Side chain substitutions in a minibinder against a cupin domain protein

The target is an (S)-ureidoglycine aminohydrolase cupin domain-containing protein from Actinomycetes, and the sequence used here may be a single domain of it. The binding site lies across its beta strands, where exposed valines, leucines and isoleucines form a broad nonpolar surface with a few charged residues nearby.

Target sequence: MADVALEPLDAGEAAPATALQPLGTLGGLEIGVWEMAPGEARDTEAEEVFVVVSGRGRIEIADVVVELEPGVIVRLAEGARTRWIVTETLRKVYLTTA

Starting minibinder, 77 residues long: MKISSAREVEEKKGKTYFLELILVQKENSAIFSMKTISEKGKILLDKSFEPTDESSFSEVAEPFLEILEDIQKILNQ

The binder meets this surface with its own strands and a helix. The strands reach target residues such as Leu23, Leu26 and Ile31, while the helix lies against the target's Val49, Val51, Ile73 and Leu95. All structures and binding effects described here are computed predictions, and experiments could give different answers.

Each variant is compared with the template, the best design up to that point, which is initially the starting sequence. Substitutions always refer to binder residues.

What happens with Leu21Phe/Leu68Val, which enlarges a side chain on the second strand and shortens one on the helix?

Result: The variant ranks lower and is set aside. In the template, binder Leu21 rests against target Leu23 and Val93, and binder Leu68 against target Val51 and Ile73. The variant has no reliably predicted binding position, so its contacts are unknown. Crowding by phenylalanine or a gap left by valine could each be responsible.

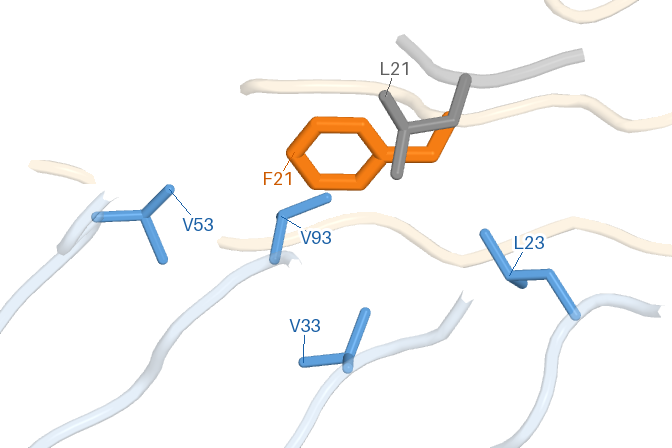
Leu21Phe near target Leu23, Val33, Val53 and Val93, with the old side chain in gray, the new one in orange and target residues in blue. Here and below, any dashes link polar atoms that lie close in one sampled model; the text counts only contacts that most of the models share.

How does the helix respond to Phe64Leu?

Result: The binder is predicted to bind far more weakly, so Phe64 stays. Its ring lies against target Val49, Val93 and Leu95, and with leucine there the binder can no longer be placed with any certainty. Leucine is also hydrophobic, which suggests that this patch needs the size or flat shape of the ring as well.

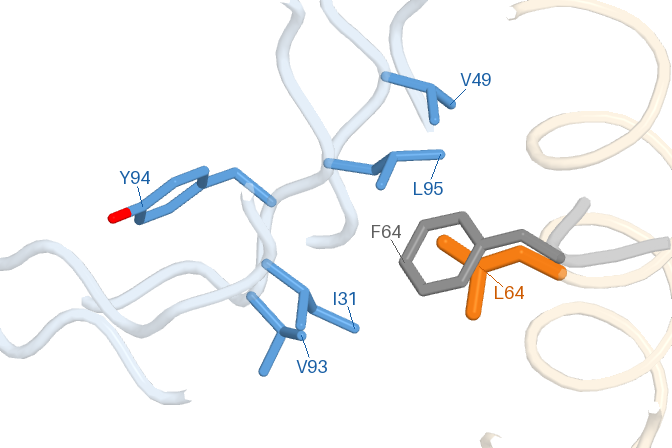
Phe64Leu among target Ile31, Val49, Val93, Tyr94 and Leu95.

What does Ile71Phe do, further along the helix?

Result: This variant ranks far higher and becomes the template. Ile71 makes no consistent contact with the target, whereas Phe71 settles against target Val51 and Val53. The larger side chain probably spans a gap and buries nonpolar surface that isoleucine cannot reach.

Other contacts adjust too. Binder Leu19 now meets target Val53, and binder Phe32 and Phe49 meet target Leu26. Meanwhile binder Glu8 loses target Val33, and binder Phe57 loses target Glu48 and Val49.

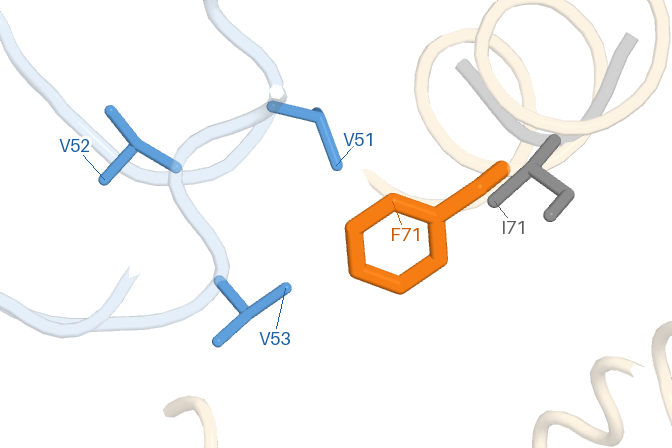
Ile71Phe beside target Val51, Val52 and Val53.

What comes of Phe71Met/Leu75Ser, which puts a flexible side chain and a small polar one near the end of the helix?

Result: The pair is computed to be unfavorable and is not kept. Met71 still touches target Val51 but misses Val53, and Ser75 gives up the contact that leucine makes with target Pro70. Binder Phe64 also loses target Val93. Both substitutions reduce nonpolar packing, so either may contribute to the drop.

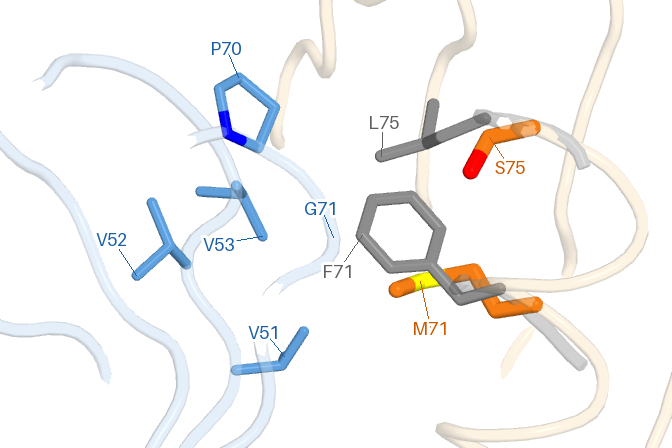
Phe71Met/Leu75Ser with target Val51, Val52, Val53, Pro70 and Gly71.

Does a positive charge on the first strand, from Val9Arg, make a difference?

Result: The ranking is about the same, and the template stands. Val9 contacts target Pro70, while Arg9 only grazes target Arg91. Binder Lys12 picks up a contact with Pro70, which may help offset the loss.

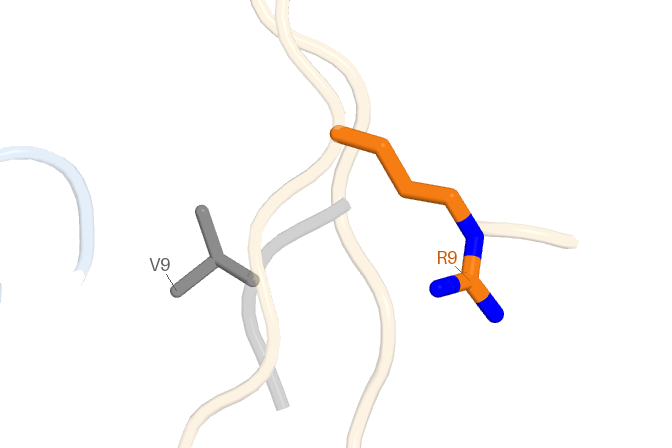
Val9Arg, with the old binder laid onto the new pose and no target residue close enough to be drawn.

How does Ser55Phe/Phe71Gly fare, adding a ring in a loop while removing one from the helix?

Result: It ranks far lower and is discarded. In the template, Ser55 only brushes target Gly27, while Phe71 covers target Val51 and Val53. No dependable arrangement of the complex emerges for the variant. Glycine has no side chain to cover those valines and also tends to destabilize helices, making it the likelier cause, although Phe55 may play a part.

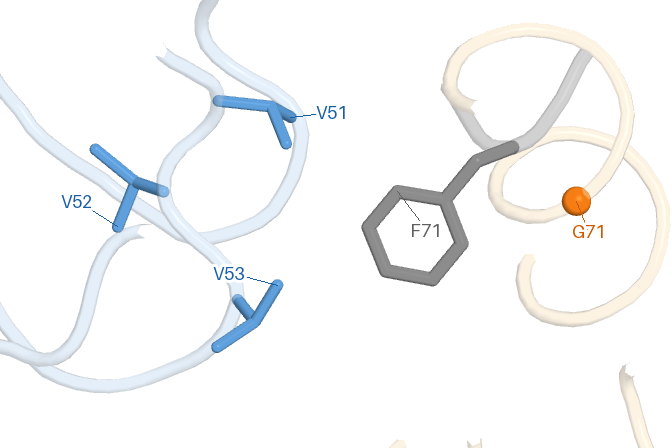
Phe71Gly next to target Val51, Val52 and Val53.

What about a different kind of ring, with Phe71His?

Result: The histidine variant is predicted to bind more weakly, and Phe71 is retained. His71 finds no lasting contact, and the binder shifts on the target. Binder Leu19 leaves target Val53, and binder Phe32 and Phe49 leave target Leu26, undoing changes that arrive with Phe71. Being aromatic is apparently not enough, since the smaller, more polar histidine is a poor chemical match for valines.

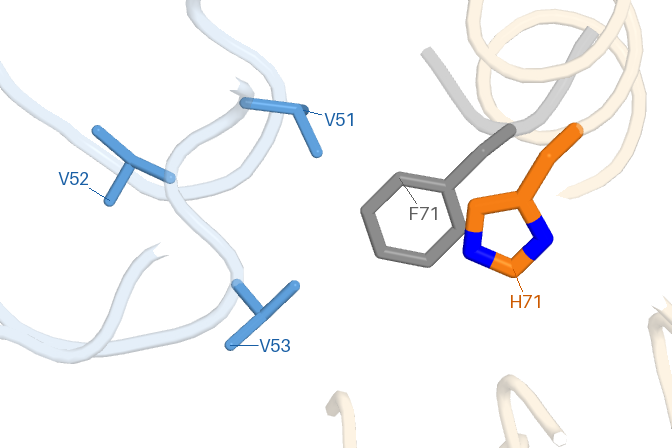
Phe71His alongside target Val51, Val52 and Val53.

What is the effect of Pro51Phe/Leu65Trp, which places aromatic side chains on the fourth strand and the helix?

Result: The combination is computed to be favorable, and both substitutions enter the template. Pro51 touches target Leu26 and Gly27, whereas Phe51 touches Leu26 and Ile31. Trp65 keeps leucine's contact with target Val49 and extends to Ile73.

Elsewhere, binder Phe57 regains target Glu48 and Val49, and binder Asp53 meets target Leu26 as binder Phe32 and Phe49 lose it. Each new ring plausibly covers more hydrophobic surface, but because they arrive together neither can be credited alone.

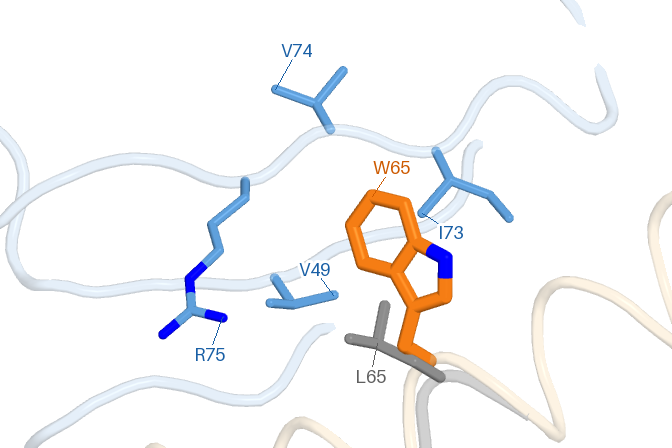
Leu65Trp with target Val49, Ile73, Val74 and Arg75.

What follows from Glu10Val, which removes a charge from the first strand?

Result: The variant is predicted to bind more tightly and becomes the template. Glu10 makes only marginal contact with target Val53, while Val10 sits against it, and binder Glu8 now reaches that residue as well. A nonpolar neighbor probably suits Val53 better than a carboxylate, which prefers to stay in water. Valine's preference for beta strands may also help.

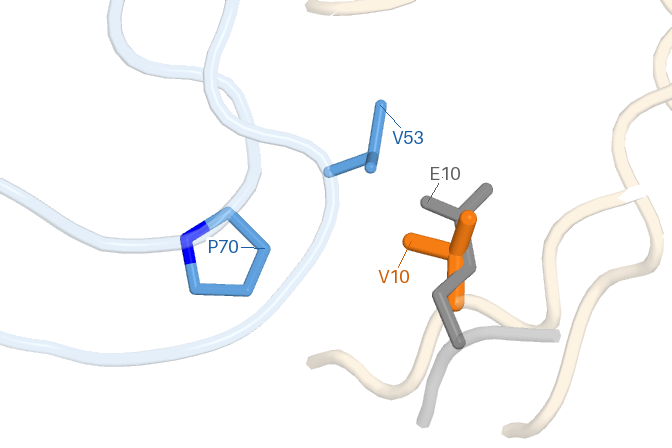
Glu10Val near target Val53 and Pro70.

How do the strands take Val9Phe/Leu21Val, one side chain growing as the other shrinks?

Result: Predicted binding is essentially unchanged, and neither substitution is adopted. Position 9 only skims target Val53 and Ser54 with either residue, so the ring seems to add little. Val21 preserves the contact with target Val93 and also touches target Leu23, suggesting that a shorter side chain is adequate here.

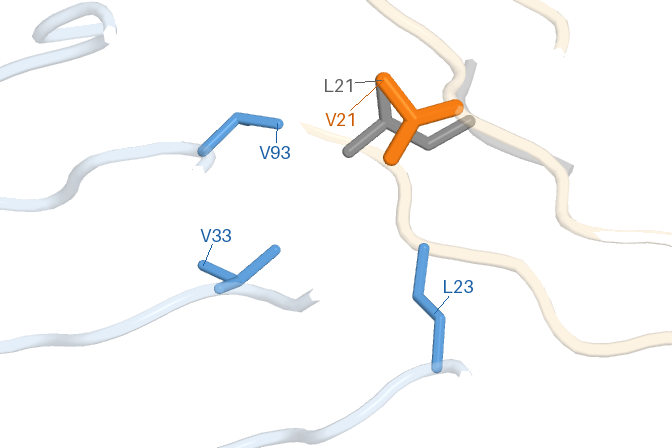
Leu21Val among target Leu23, Val33 and Val93.

Where does Leu21Gln/Glu27Met land, making a strand position polar and a loop position nonpolar?

Result: It ranks about level with the template, which stays as it is. Gln21 lies against target Val93 just as leucine does, and Met27, like glutamate, hardly reaches target Leu26. Unless the two effects cancel, position 21 does not appear to need a strictly hydrophobic residue.

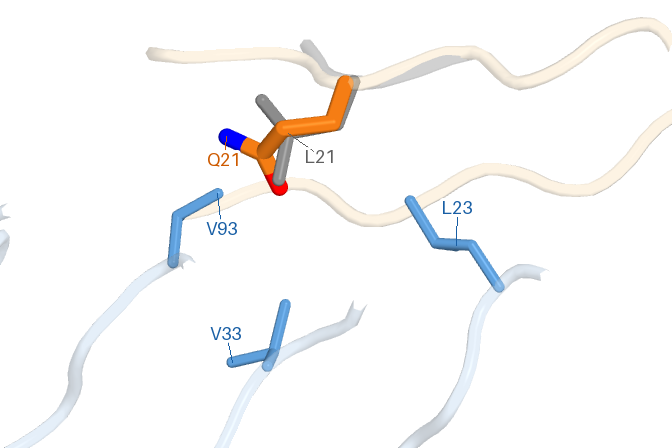
Leu21Gln with target Leu23, Val33 and Val93.

What does Asn28Asp/Phe57Tyr bring, with a charge in a loop and a hydroxyl on a helix ring?

Result: The pair is computed to be roughly neutral and is not carried forward. Phe57 nestles among target Leu29, Glu47, Glu48, Val49, Leu95, Thr96 and Thr97. Tyr57 retains much of that packing, though not with Val49 or Thr96, and forms hydrogen bonds to the backbone of target Glu48 and Val49. Those bonds may only repay the cost of taking the hydroxyl out of water. Binder residue 28 remains at the fringe of target Leu26.

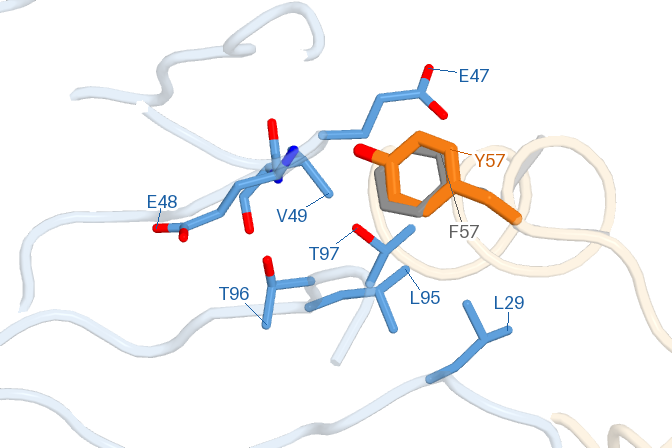
Phe57Tyr amid target Leu29, Glu47, Glu48, Val49, Leu95, Thr96 and Thr97.

How does Gln72Lys affect the far end of the helix?

Result: The ranking hardly moves, so Gln72 remains. Glutamine makes a hydrogen bond to the backbone of target Gly71 and leans on target Ile73. Lysine loses the bond but lies against the same residues, and binder Glu69 gains a contact with Ile73. The hydrogen bond appears replaceable.

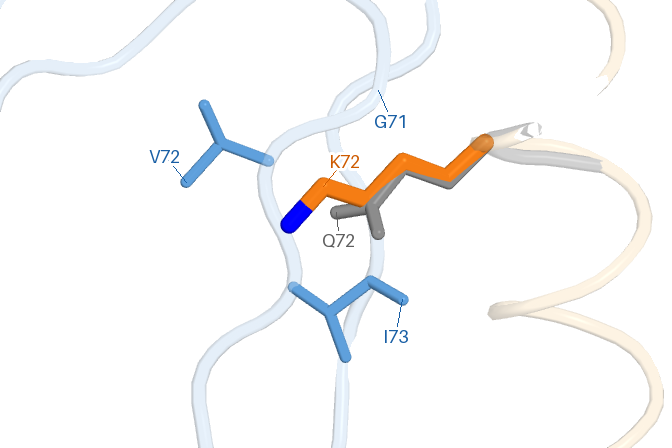
Gln72Lys beside target Gly71, Val72 and Ile73.

What happens when Trp65Arg exchanges a large ring on the helix for a charged chain?

Result: Predicted binding stays about the same, and the template keeps Trp65. In the current template, tryptophan contacts target Val49, Ile73 and Arg75, whereas arginine only grazes Ile73. The contacts do not explain why this loss costs so little. It hints that Phe51 matters more in the earlier paired gain, though no variant tests that directly.

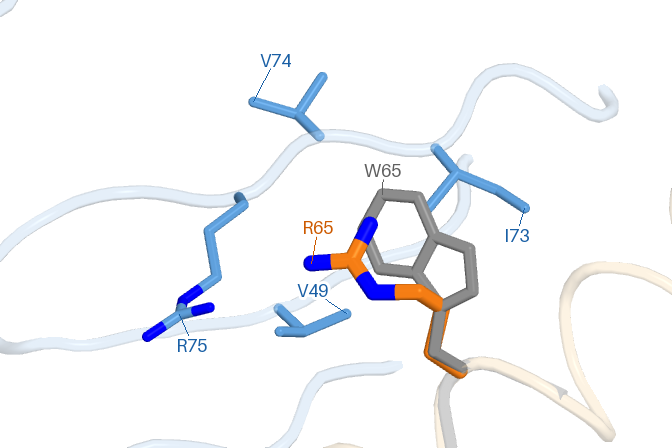
Trp65Arg near target Val49, Ile73, Val74 and Arg75.

And what of Gln72Leu, which makes that helix position nonpolar?

Result: The substitution is computed to be about neutral and is left out. Leucine's side chain cannot form the hydrogen bond to target Gly71, but it touches Gly71 and Ile73. Binder Phe64 loses target Ile31 and binder Leu68 loses target Phe50, with little apparent cost. Polar, charged and nonpolar residues thus serve similarly at position 72.

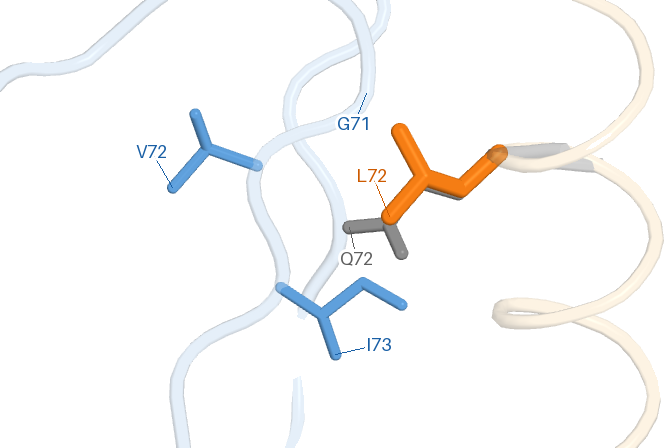
Gln72Leu with target Gly71, Val72 and Ile73.

How does Glu27Lys/Leu68Tyr compare, reversing a loop charge and enlarging a helix side chain?

Result: This variant ranks lower and is dropped. Residue 27 scarcely meets target Leu26 in either form. Leu68 fits against target Phe50, Val51 and Ile73, while Tyr68 trades Phe50 for Val93. Binder Phe64 loses target Ile31 and binder Gln72 loses target Ile73, although binder Ser58 gains a hydrogen bond to target Arg75.

Tyrosine may be too bulky or polar for this spot. The earlier variant carrying Leu68Val also ranks lower, consistent with leucine being a good fit, but neither variant changes position 68 alone.

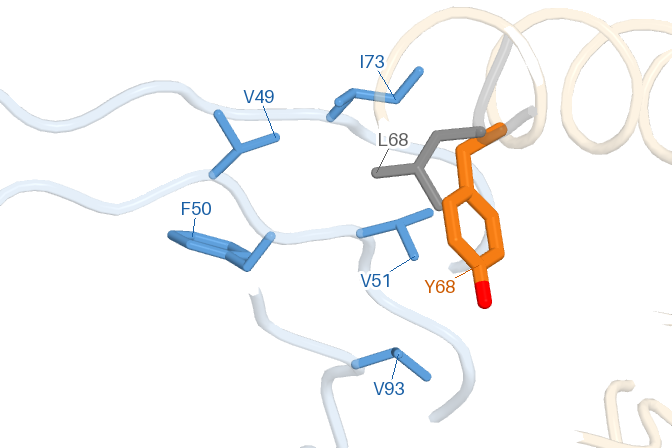
Leu68Tyr among target Val49, Phe50, Val51, Ile73 and Val93.

What does Thr52Phe do on the fourth strand?

Result: It ranks about the same, leaving the template unchanged. Threonine and phenylalanine each make only glancing contact with target Leu26, so the ring probably buries little extra target surface.

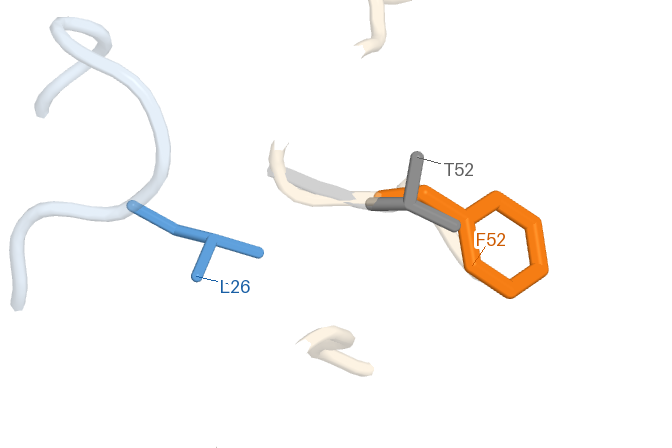
Thr52Phe next to target Leu26.

The best design overall carries Glu10Val/Pro51Phe/Leu65Trp/Ile71Phe. It ranks far higher than the start, and its interface is predicted with confidence.

Final sequence: MKISSAREVVEKKGKTYFLELILVQKENSAIFSMKTISEKGKILLDKSFEFTDESSFSEVAEPFWEILEDFQKILNQ

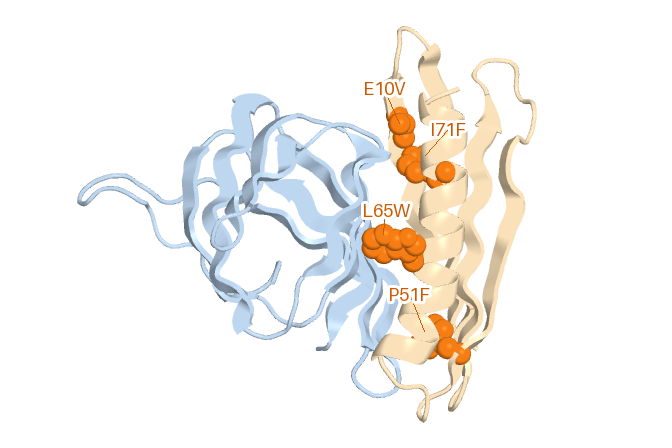
The whole final complex, with the target in pale blue, the binder in pale orange and the side chains that differ from the start as orange spheres.

The predictions favor a binder that covers this target's nonpolar strands with well-fitted hydrophobic side chains, especially from the helix. The clearest preferences are for phenylalanine at binder position 64, over target Val49, Val93 and Leu95, and at position 71, over target Val51 and Val53. Leucine appears to suit position 68 between them, and the broad contact at position 57 accommodates phenylalanine or tyrosine. Valine is favored over glutamate at position 10, beside target Val53. Binder Phe51, against target Leu26 and Ile31, is favored together with Trp65, although arginine does about as well at 65.

Polar contacts complete the modelled interface. Binder Ser4, Lys12 and Gln25 make hydrogen bonds to the target backbone, and binder Glu8 forms a salt bridge with target Arg91, though their importance is untested. Binder positions 9 and 72 accept varied chemistry, and position 21 tolerates valine or glutamine in the pairs tried.

The predictions argue against shrinking the binder's Phe64, replacing Phe71 with something smaller or more polar and, less certainly, changing the size of Leu68. They show little benefit from adding bulk or charge where a side chain would still only skim the target.